# Side-chain substitutions in a minibinder against a RelE/StbE family toxin

Covering this site means burying nonpolar side chains while accommodating the lysines, amides and backbone groups around them, which are costly to strip of water. The surface spans helices, a strand and the N-terminal loop of an addiction module toxin of the RelE/StbE family from the Parcubacteria group. All structures and binding effects described here are predicted, not measured.

Target sequence: MLSVHYHKNFKKQFKRLPKNIQNKFGMKLAAFLSESYSMELNNHSLTGEWRGHRSIDITGDIRAVYKIENETNLLVAIGSHNQLYK

Starting 66-residue minibinder: NELEEEVKKLSPEAKKELRKEIRIIRDAFKEFEELFGPSPEVKKLVKKLIKKAIKKVAKQAVKENQ

The two are predicted to dock like this:
């Protein structure tokens, strides 16, 4: 299990989300810490601008983007598919 | 308590890994709580995850000693 850290950009985007979505992130974080590749998370690597990053599902539309850096999980962004991928 | 006593029976390496995992859980949700605000639901979730991790390691240790 690797540590989890939050990039300032993630924190900024997270604060703008509705409370129910913020709560769902807490539940998904628990699932992530239990089993990072659990099927419910749809954890997969990204391409293009996000090469070297991975995505996990928070809701049907909201994703969290992270990368493994210095043996830690660094959460870098959270938002809708359109907000994150153009 | 019973869980702490079972943890004491684990090898030094197993204890170290378990404590590291518990710290990872606590730190991740501490920072989440700073962003989201204090929440009784989050505190219950953290306690549940920590108890689950301890019970899993304790159960695994009993099985390995058989």
């Amino acid at each position: 299990m690797l540590s989890v850290h939050y990039h300032k950009n993630f924190k900024k985007q997270f604060k703008r989300l509705p409370k129910n979505i913020q709560n769902k992130f807490g539940m998904k974080l628990a699932a992530f810490l239990s089993e990072s590749y659990s099927m419910e998370l749809n954890n997969h690597s990204l391409t293009g601008e996000w090469r070297g990053h991975r995505s996990i599902d928070i809701t049907g539309d909201i994703r969290a983007v992270y990368k493994i850096e210095n043996e830690t999980n660094l959460l870098v962004a959270i938002g809708s598919h359109n907000q994150l991928y153009k | 308590n019973e869980l702490e006593e079972e943890v004491k029976k684990l090898s030094p390496e197993a204890k170290k890994e378990l404590r590291k995992e518990i710290r990872i859980i606590r730190d991740a949700f501490k920072e989440f709580e700073e962003l989201f605000g204090p929440s009784p639901e989050v505190k219950k979730l953290v306690k549940k995850l920590i108890k689950k991790a301890i019970k899993k390691v304790a159960k695994q240790a009993v099985k390995e000693n058989q």

Binder helix 2 supplies most of the starting interface, with Leu49 contributing from helix 3. Each trial alters the running best, and its substitutions are carried forward only where stated. Target residues are labelled as such; all others belong to the binder.

## The helical face and its flanks

Trial 1, F29H+F36L, scores far below the starting design. Phe29 originally lies against target Gly26, Leu29, Ala30 and Leu33, and Phe36 against target Gln22. The variant cannot be placed reliably on the target. Polar histidine may suit the nonpolar patch poorly, although this pair does not isolate it.

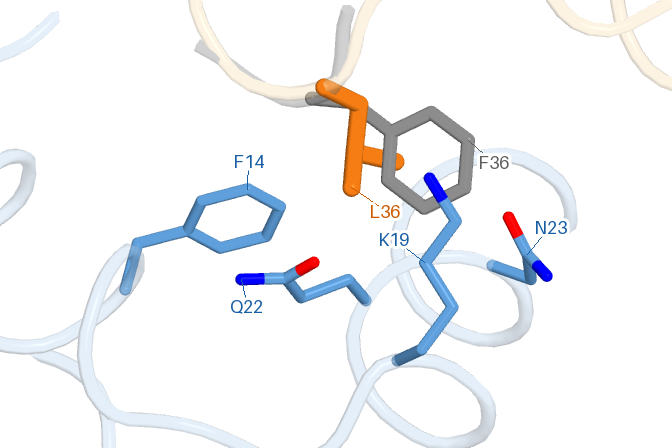
F36L, with the old side chain in gray, the new one in orange, and target Phe14, Lys19, Gln22 and Asn23 in blue. The close-ups each come from a single predicted structure, whose polar contacts are dashed; the discussion ignores those that don't recur across predictions.

In trial 2, F32W+F36L leaves predicted affinity essentially unchanged. Trp32 meets target Phe14, Phe25 and Gly26 as phenylalanine does, while Leu36 keeps target Gln22 and adds target Phe14. Tolerance of F36L here points to His29 as the likelier problem in trial 1.

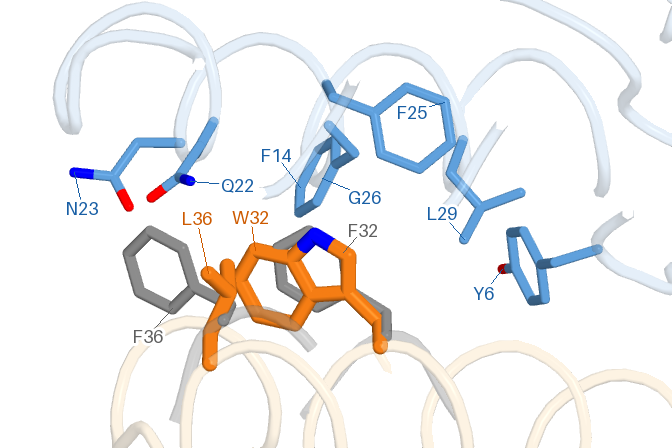
F32W+F36L beside target Phe14, Gln22, Phe25 and Gly26.

Trial 3, F29L+F36M, scores level with the start. Leu29 retains only target Leu29, but Ala28 gains target Leu33 and Phe32 gains target Leu29, perhaps compensating for the missing ring. Met36 exchanges target Gln22 for target Phe14 and a backbone hydrogen bond to target Lys19.

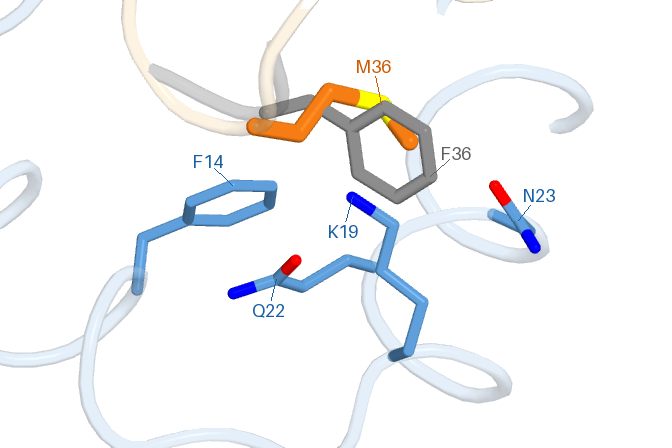
F36M near target Phe14, Lys19 and Gln22.

I25L+L49V, in trial 4, is expected to reduce affinity. Residue 25 keeps target Met1 and adds target Leu33, while residue 49 keeps target Ala30 and adds target Ser34. Ser39 also gains a hydrogen bond to target Asn23. These added contacts do not explain the decline.

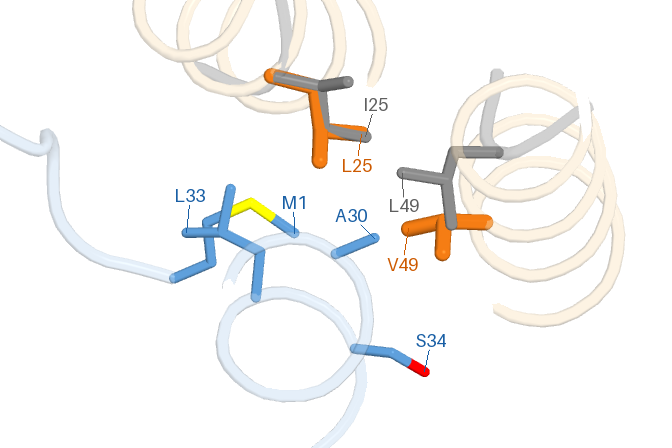
I25L+L49V with target Met1, Ala30, Leu33 and Ser34.

With I24T+F29E in trial 5, predicted affinity is much lower. Ile24 normally covers target Met1, Leu2 and Ser3, but no dependable binding geometry emerges for the variant. Both substitutions remove hydrophobic surface, and a carboxylate beside target Leu29 and Leu33 would probably be costly to bury.

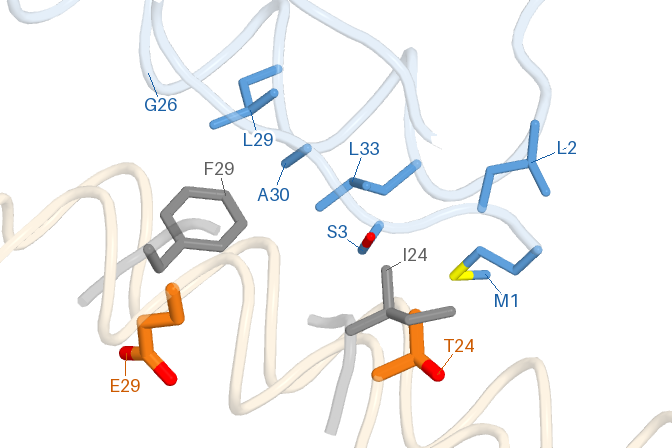
I24T+F29E with target Met1, Leu2, Leu29 and Leu33.

## The two ends of the helix 2 contact surface

Trial 6, L35I+F36Q, scores above the start and becomes the running best. Ile35 preserves leucine's contacts with target Lys11 and Phe14 and also reaches target Lys15. Where Phe36 meets only target Gln22, Gln36 adds target Lys19 and a hydrogen bond to target Asn23. An amide plausibly suits this polar rim, though either substitution could contribute.

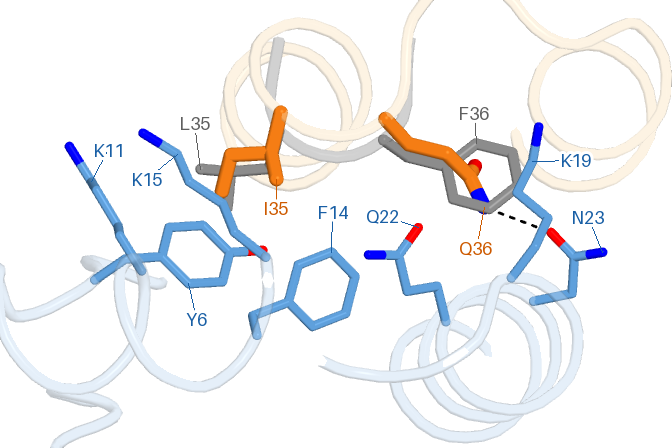
L35I+F36Q among target Lys11, Phe14, Lys15, Lys19, Gln22 and Asn23.

E21Y+I24A is expected to hurt in trial 7. Tyr21 rests on target Met1 as glutamate does, but Ala24 loses target Leu2 and only grazes target Met1 and Ser3. Ile25 also loses target Met1. Alanine seems too short to cover this loop.

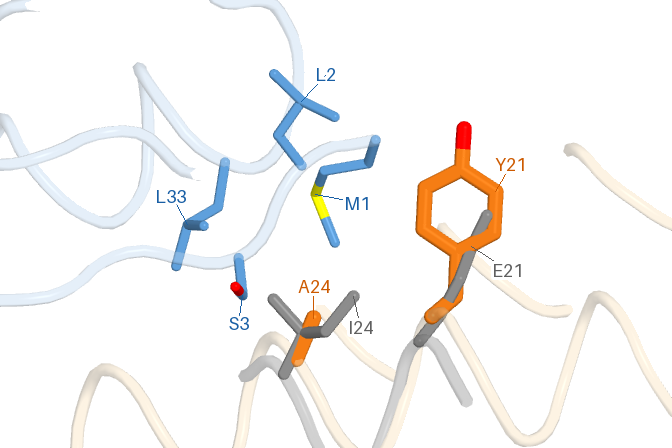
E21Y+I24A beside target Met1, Leu2 and Ser3.

Trial 8, I24K+I35L, makes no appreciable difference to predicted affinity. Lys24 gives up target Leu2 but retains target Met1 and Ser3, and both it and Glu21 form hydrogen bonds to the target Met1 backbone. Leu35 has the same partners as Ile35, suggesting, without proving, that Gln36 matters more in trial 6.

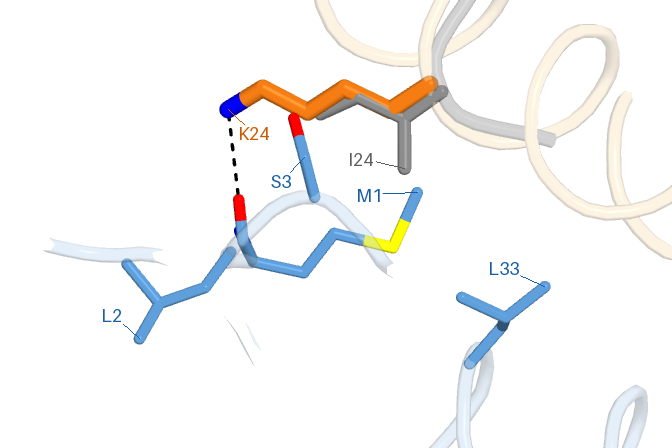
I24K next to target Met1, Leu2 and Ser3.

## The target strand, N-terminal loop and adjoining helices

Predicted affinity with E31M+L49H, in trial 9, is lower. Met31 keeps target Tyr6 and touches target Lys11 and Phe14, but cannot form glutamate's salt bridge to that lysine. His49 puts a more polar group against leucine's partners, target Ala30 and Leu33. Either change could account for the loss.

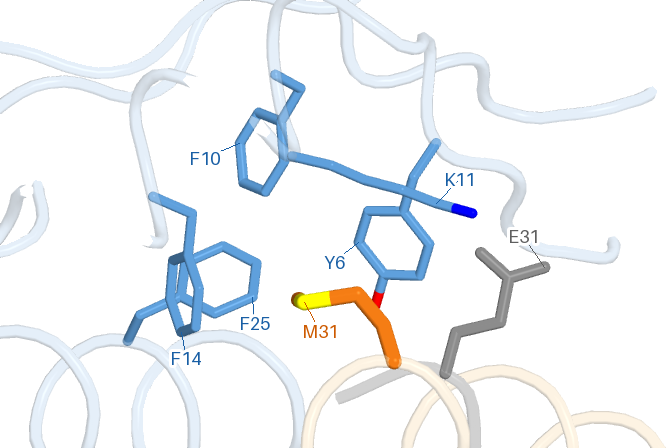
E31M with target Tyr6, Lys11 and Phe14.

Trial 10, A28M+F32I, scores below the running best. Met28 keeps alanine's contact with target Val4 and backbone hydrogen bond to target Tyr6, adding target Ser3 and Leu33. Ile32 trades target Gly26 for target Tyr6. Meanwhile Ile24 loses target Leu2 and Phe29 loses target Leu33, so the bulkier methionine may displace its neighbours.

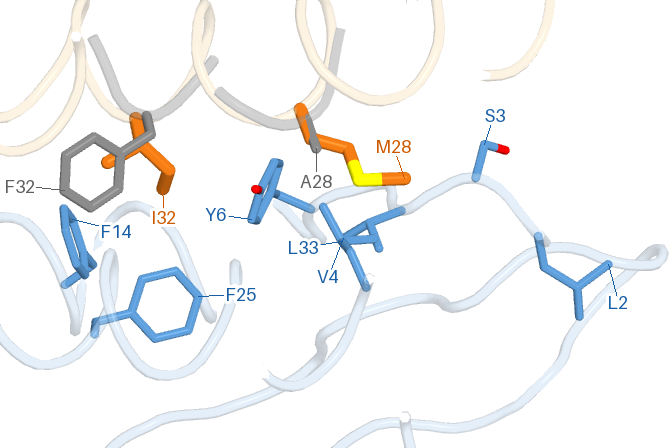
A28M+F32I among target Val4, Tyr6, Phe14, Phe25 and Leu33.

In trial 11, E21A+I24L is expected to reduce affinity. Ala21 scarcely reaches target Met1, and Leu24 holds target Met1 and Ser3 but not target Leu2. Unlike in trial 8, no new hydrogen bond appears that might offset the thinner packing.

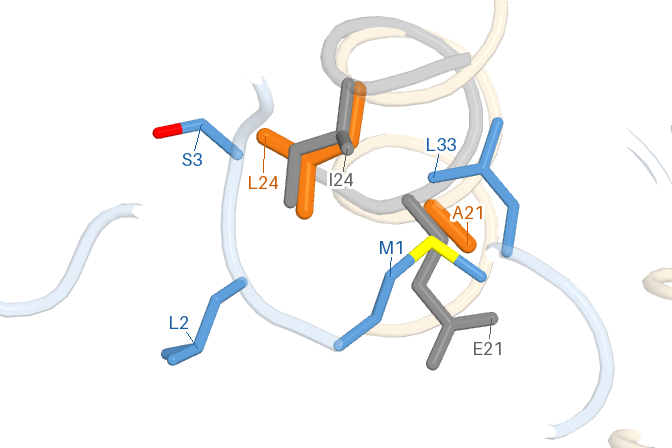
E21A+I24L near target Met1, Leu2 and Ser3.

I25A+F29L scores far below the running best in trial 12. Ala25 only brushes target Met1 and Leu33, and phenylalanine's broad contact shrinks to a marginal one with target Leu29. Since F29L is tolerated in trial 3, shrinking both residues, a helical turn apart, may remove more than their neighbours can replace.

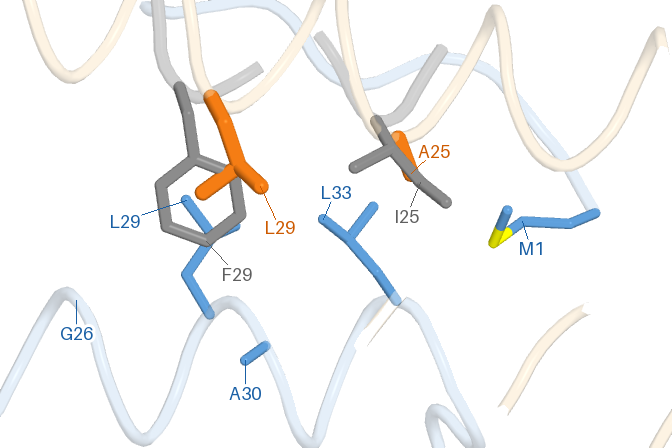
I25A+F29L with target Met1, Gly26, Leu29, Ala30 and Leu33.

Trial 13, A14H+E21R, is expected to enhance affinity, and both substitutions are carried forward. Arg21 lies against target Met1 just as Glu21 does, and neither Ala14 nor His14 has a persistent target partner. The contacts leave this gain unexplained.

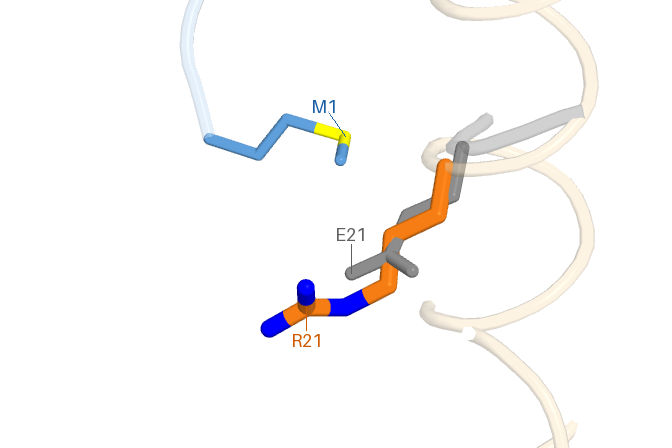
E21R beside target Met1.

## Binder helix 3 and the central face

With E41L+K52Q in trial 14, predicted affinity is higher, giving a new running best. Glu41 has no stable contact, whereas Leu41 settles against target Asn23 and Met27. Gln52 turns lysine's glancing contact with target Ser34 into a hydrogen bond. Leu45 also gains target Gly26, and Gln36 a hydrogen bond to target Gln22. Together, the substitutions appear to engage helix 3 more fully.

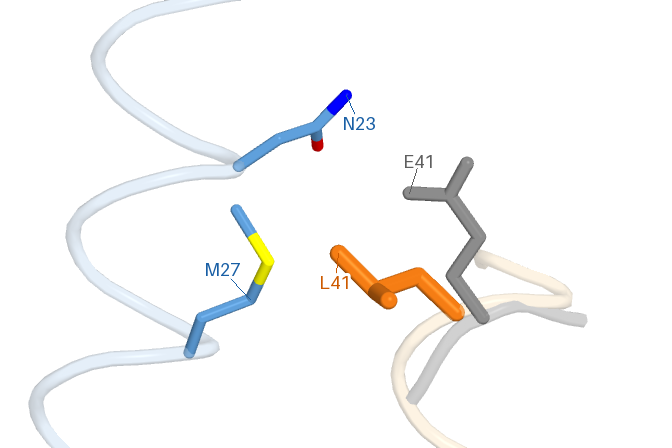
E41L with target Asn23 and Met27.

Trial 15, D27E+F32L, scores about the same as the running best. Residue 27 has no lasting target contact in either form. Leu32 keeps target Phe14 and Phe25 and exchanges target Gln22 and Gly26 for target Tyr6, suggesting that an aliphatic side chain can also serve this aromatic patch.

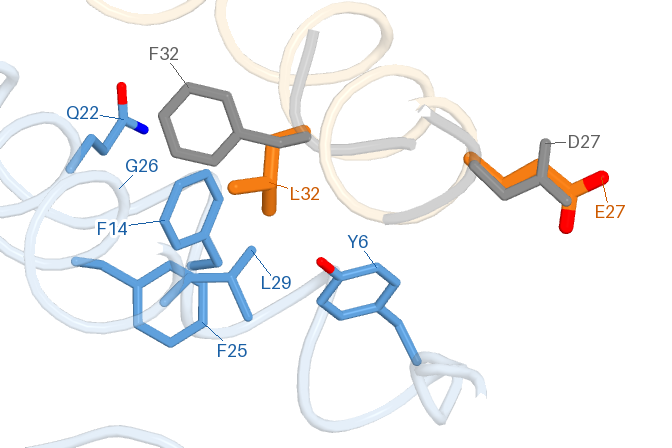
D27E+F32L with target Tyr6, Phe14, Gln22 and Phe25.

F29N+E31Q, in trial 16, is expected to reduce affinity sharply. Asn29 sustains none of phenylalanine's contacts. Gln31 stays on target Tyr6 and forms a hydrogen bond to the target Val4 backbone, but the salt bridge to target Lys11 disappears, as does the Ala28 backbone bond to target Tyr6. A new salt bridge from Lys56 to target Glu35 apparently cannot make up for these losses.

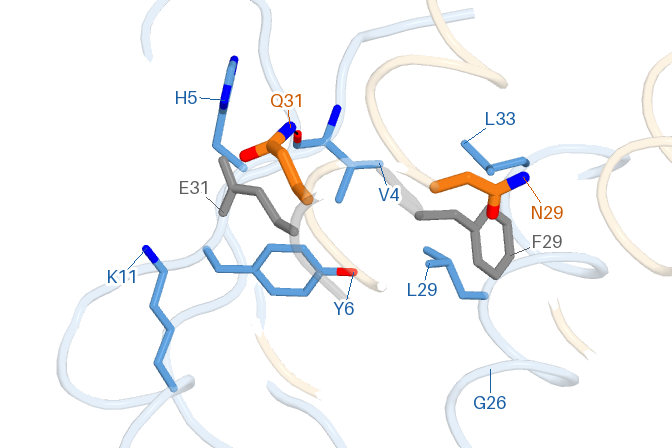
F29N+E31Q among target Val4, Tyr6, Lys11, Leu29 and Leu33.

## The aromatic patch and N-terminal loop

In trial 17, K8A+F32L leaves predicted affinity about where it stands. Residue 8, in helix 1, has no consistent target partner before or after. Leu32 again lies against target Tyr6, Phe14 and Phe25, supporting the inference that a ring is optional here.

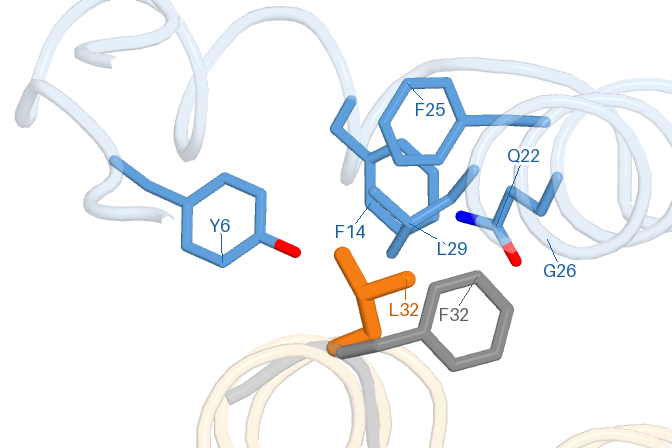
F32L beside target Tyr6, Phe14 and Phe25.

Trial 18, R21F+I24A, is expected to hurt. Phe21 keeps arginine's contact with target Met1, but Ala24 largely withdraws from the loop and Ala28 loses target Val4. As in trial 7, a ring at position 21 does not seem to compensate for shortening residue 24.

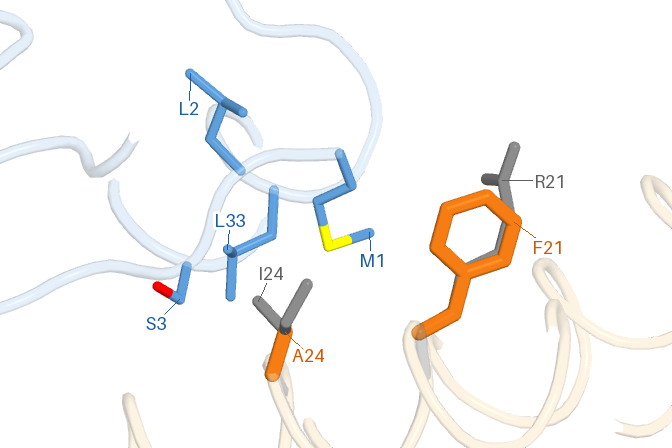
R21F+I24A near target Met1, Leu2 and Ser3.

## The complete interface

The overall best is the trial 14 design, which carries A14H+E21R+L35I+F36Q+E41L+K52Q. It scores far above the start, and its interface is predicted with confidence.

Final sequence: NELEEEVKKLSPEHKKELRKRIRIIRDAFKEFEEIQGPSPLVKKLVKKLIKQAIKKVAKQAVKENQ

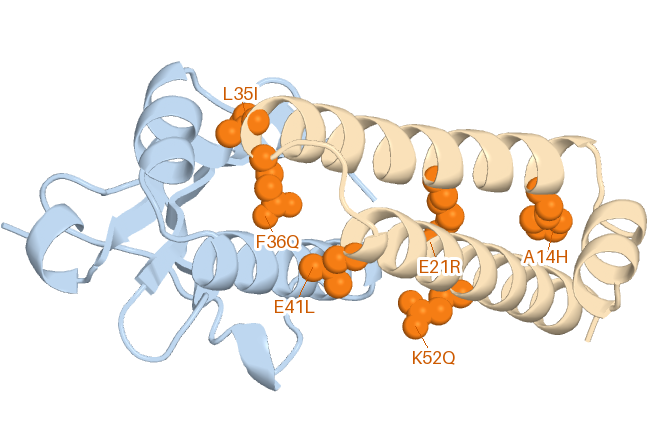
The final complex, with the target in pale blue, the binder in pale orange and side chains that differ from the start as orange spheres.

The predictions favor a hydrophobic centre on helix 2. Phe29 covers target Gly26, Leu29, Ala30 and Leu33, while position 32 accepts phenylalanine, tryptophan or leucine against target Phe14 and Phe25. Along the target loop and strand, they favor isoleucine at 24, with lysine tolerated, alongside Ile25 and a small Ala28. Arg21 is favored together with His14, for unclear reasons.

At the rim, the preferred design pairs Glu31 with target Lys11, places isoleucine or leucine at 35, and offers the Gln36 amide to target Gln22 and Asn23. Helix 3 extends the interface through nonpolar Leu41, Leu45 and Leu49, while Gln52 and Lys56 form hydrogen bonds to target Ser34.

The predictions most strongly disfavor variants with a polar or charged residue at 29, or with 25 and 29 shortened together. Alanine at 24, bulk at 28, loss of the charge at 31 and replacement of Leu49 also accompany lower predicted affinity, although each is seen only alongside another substitution.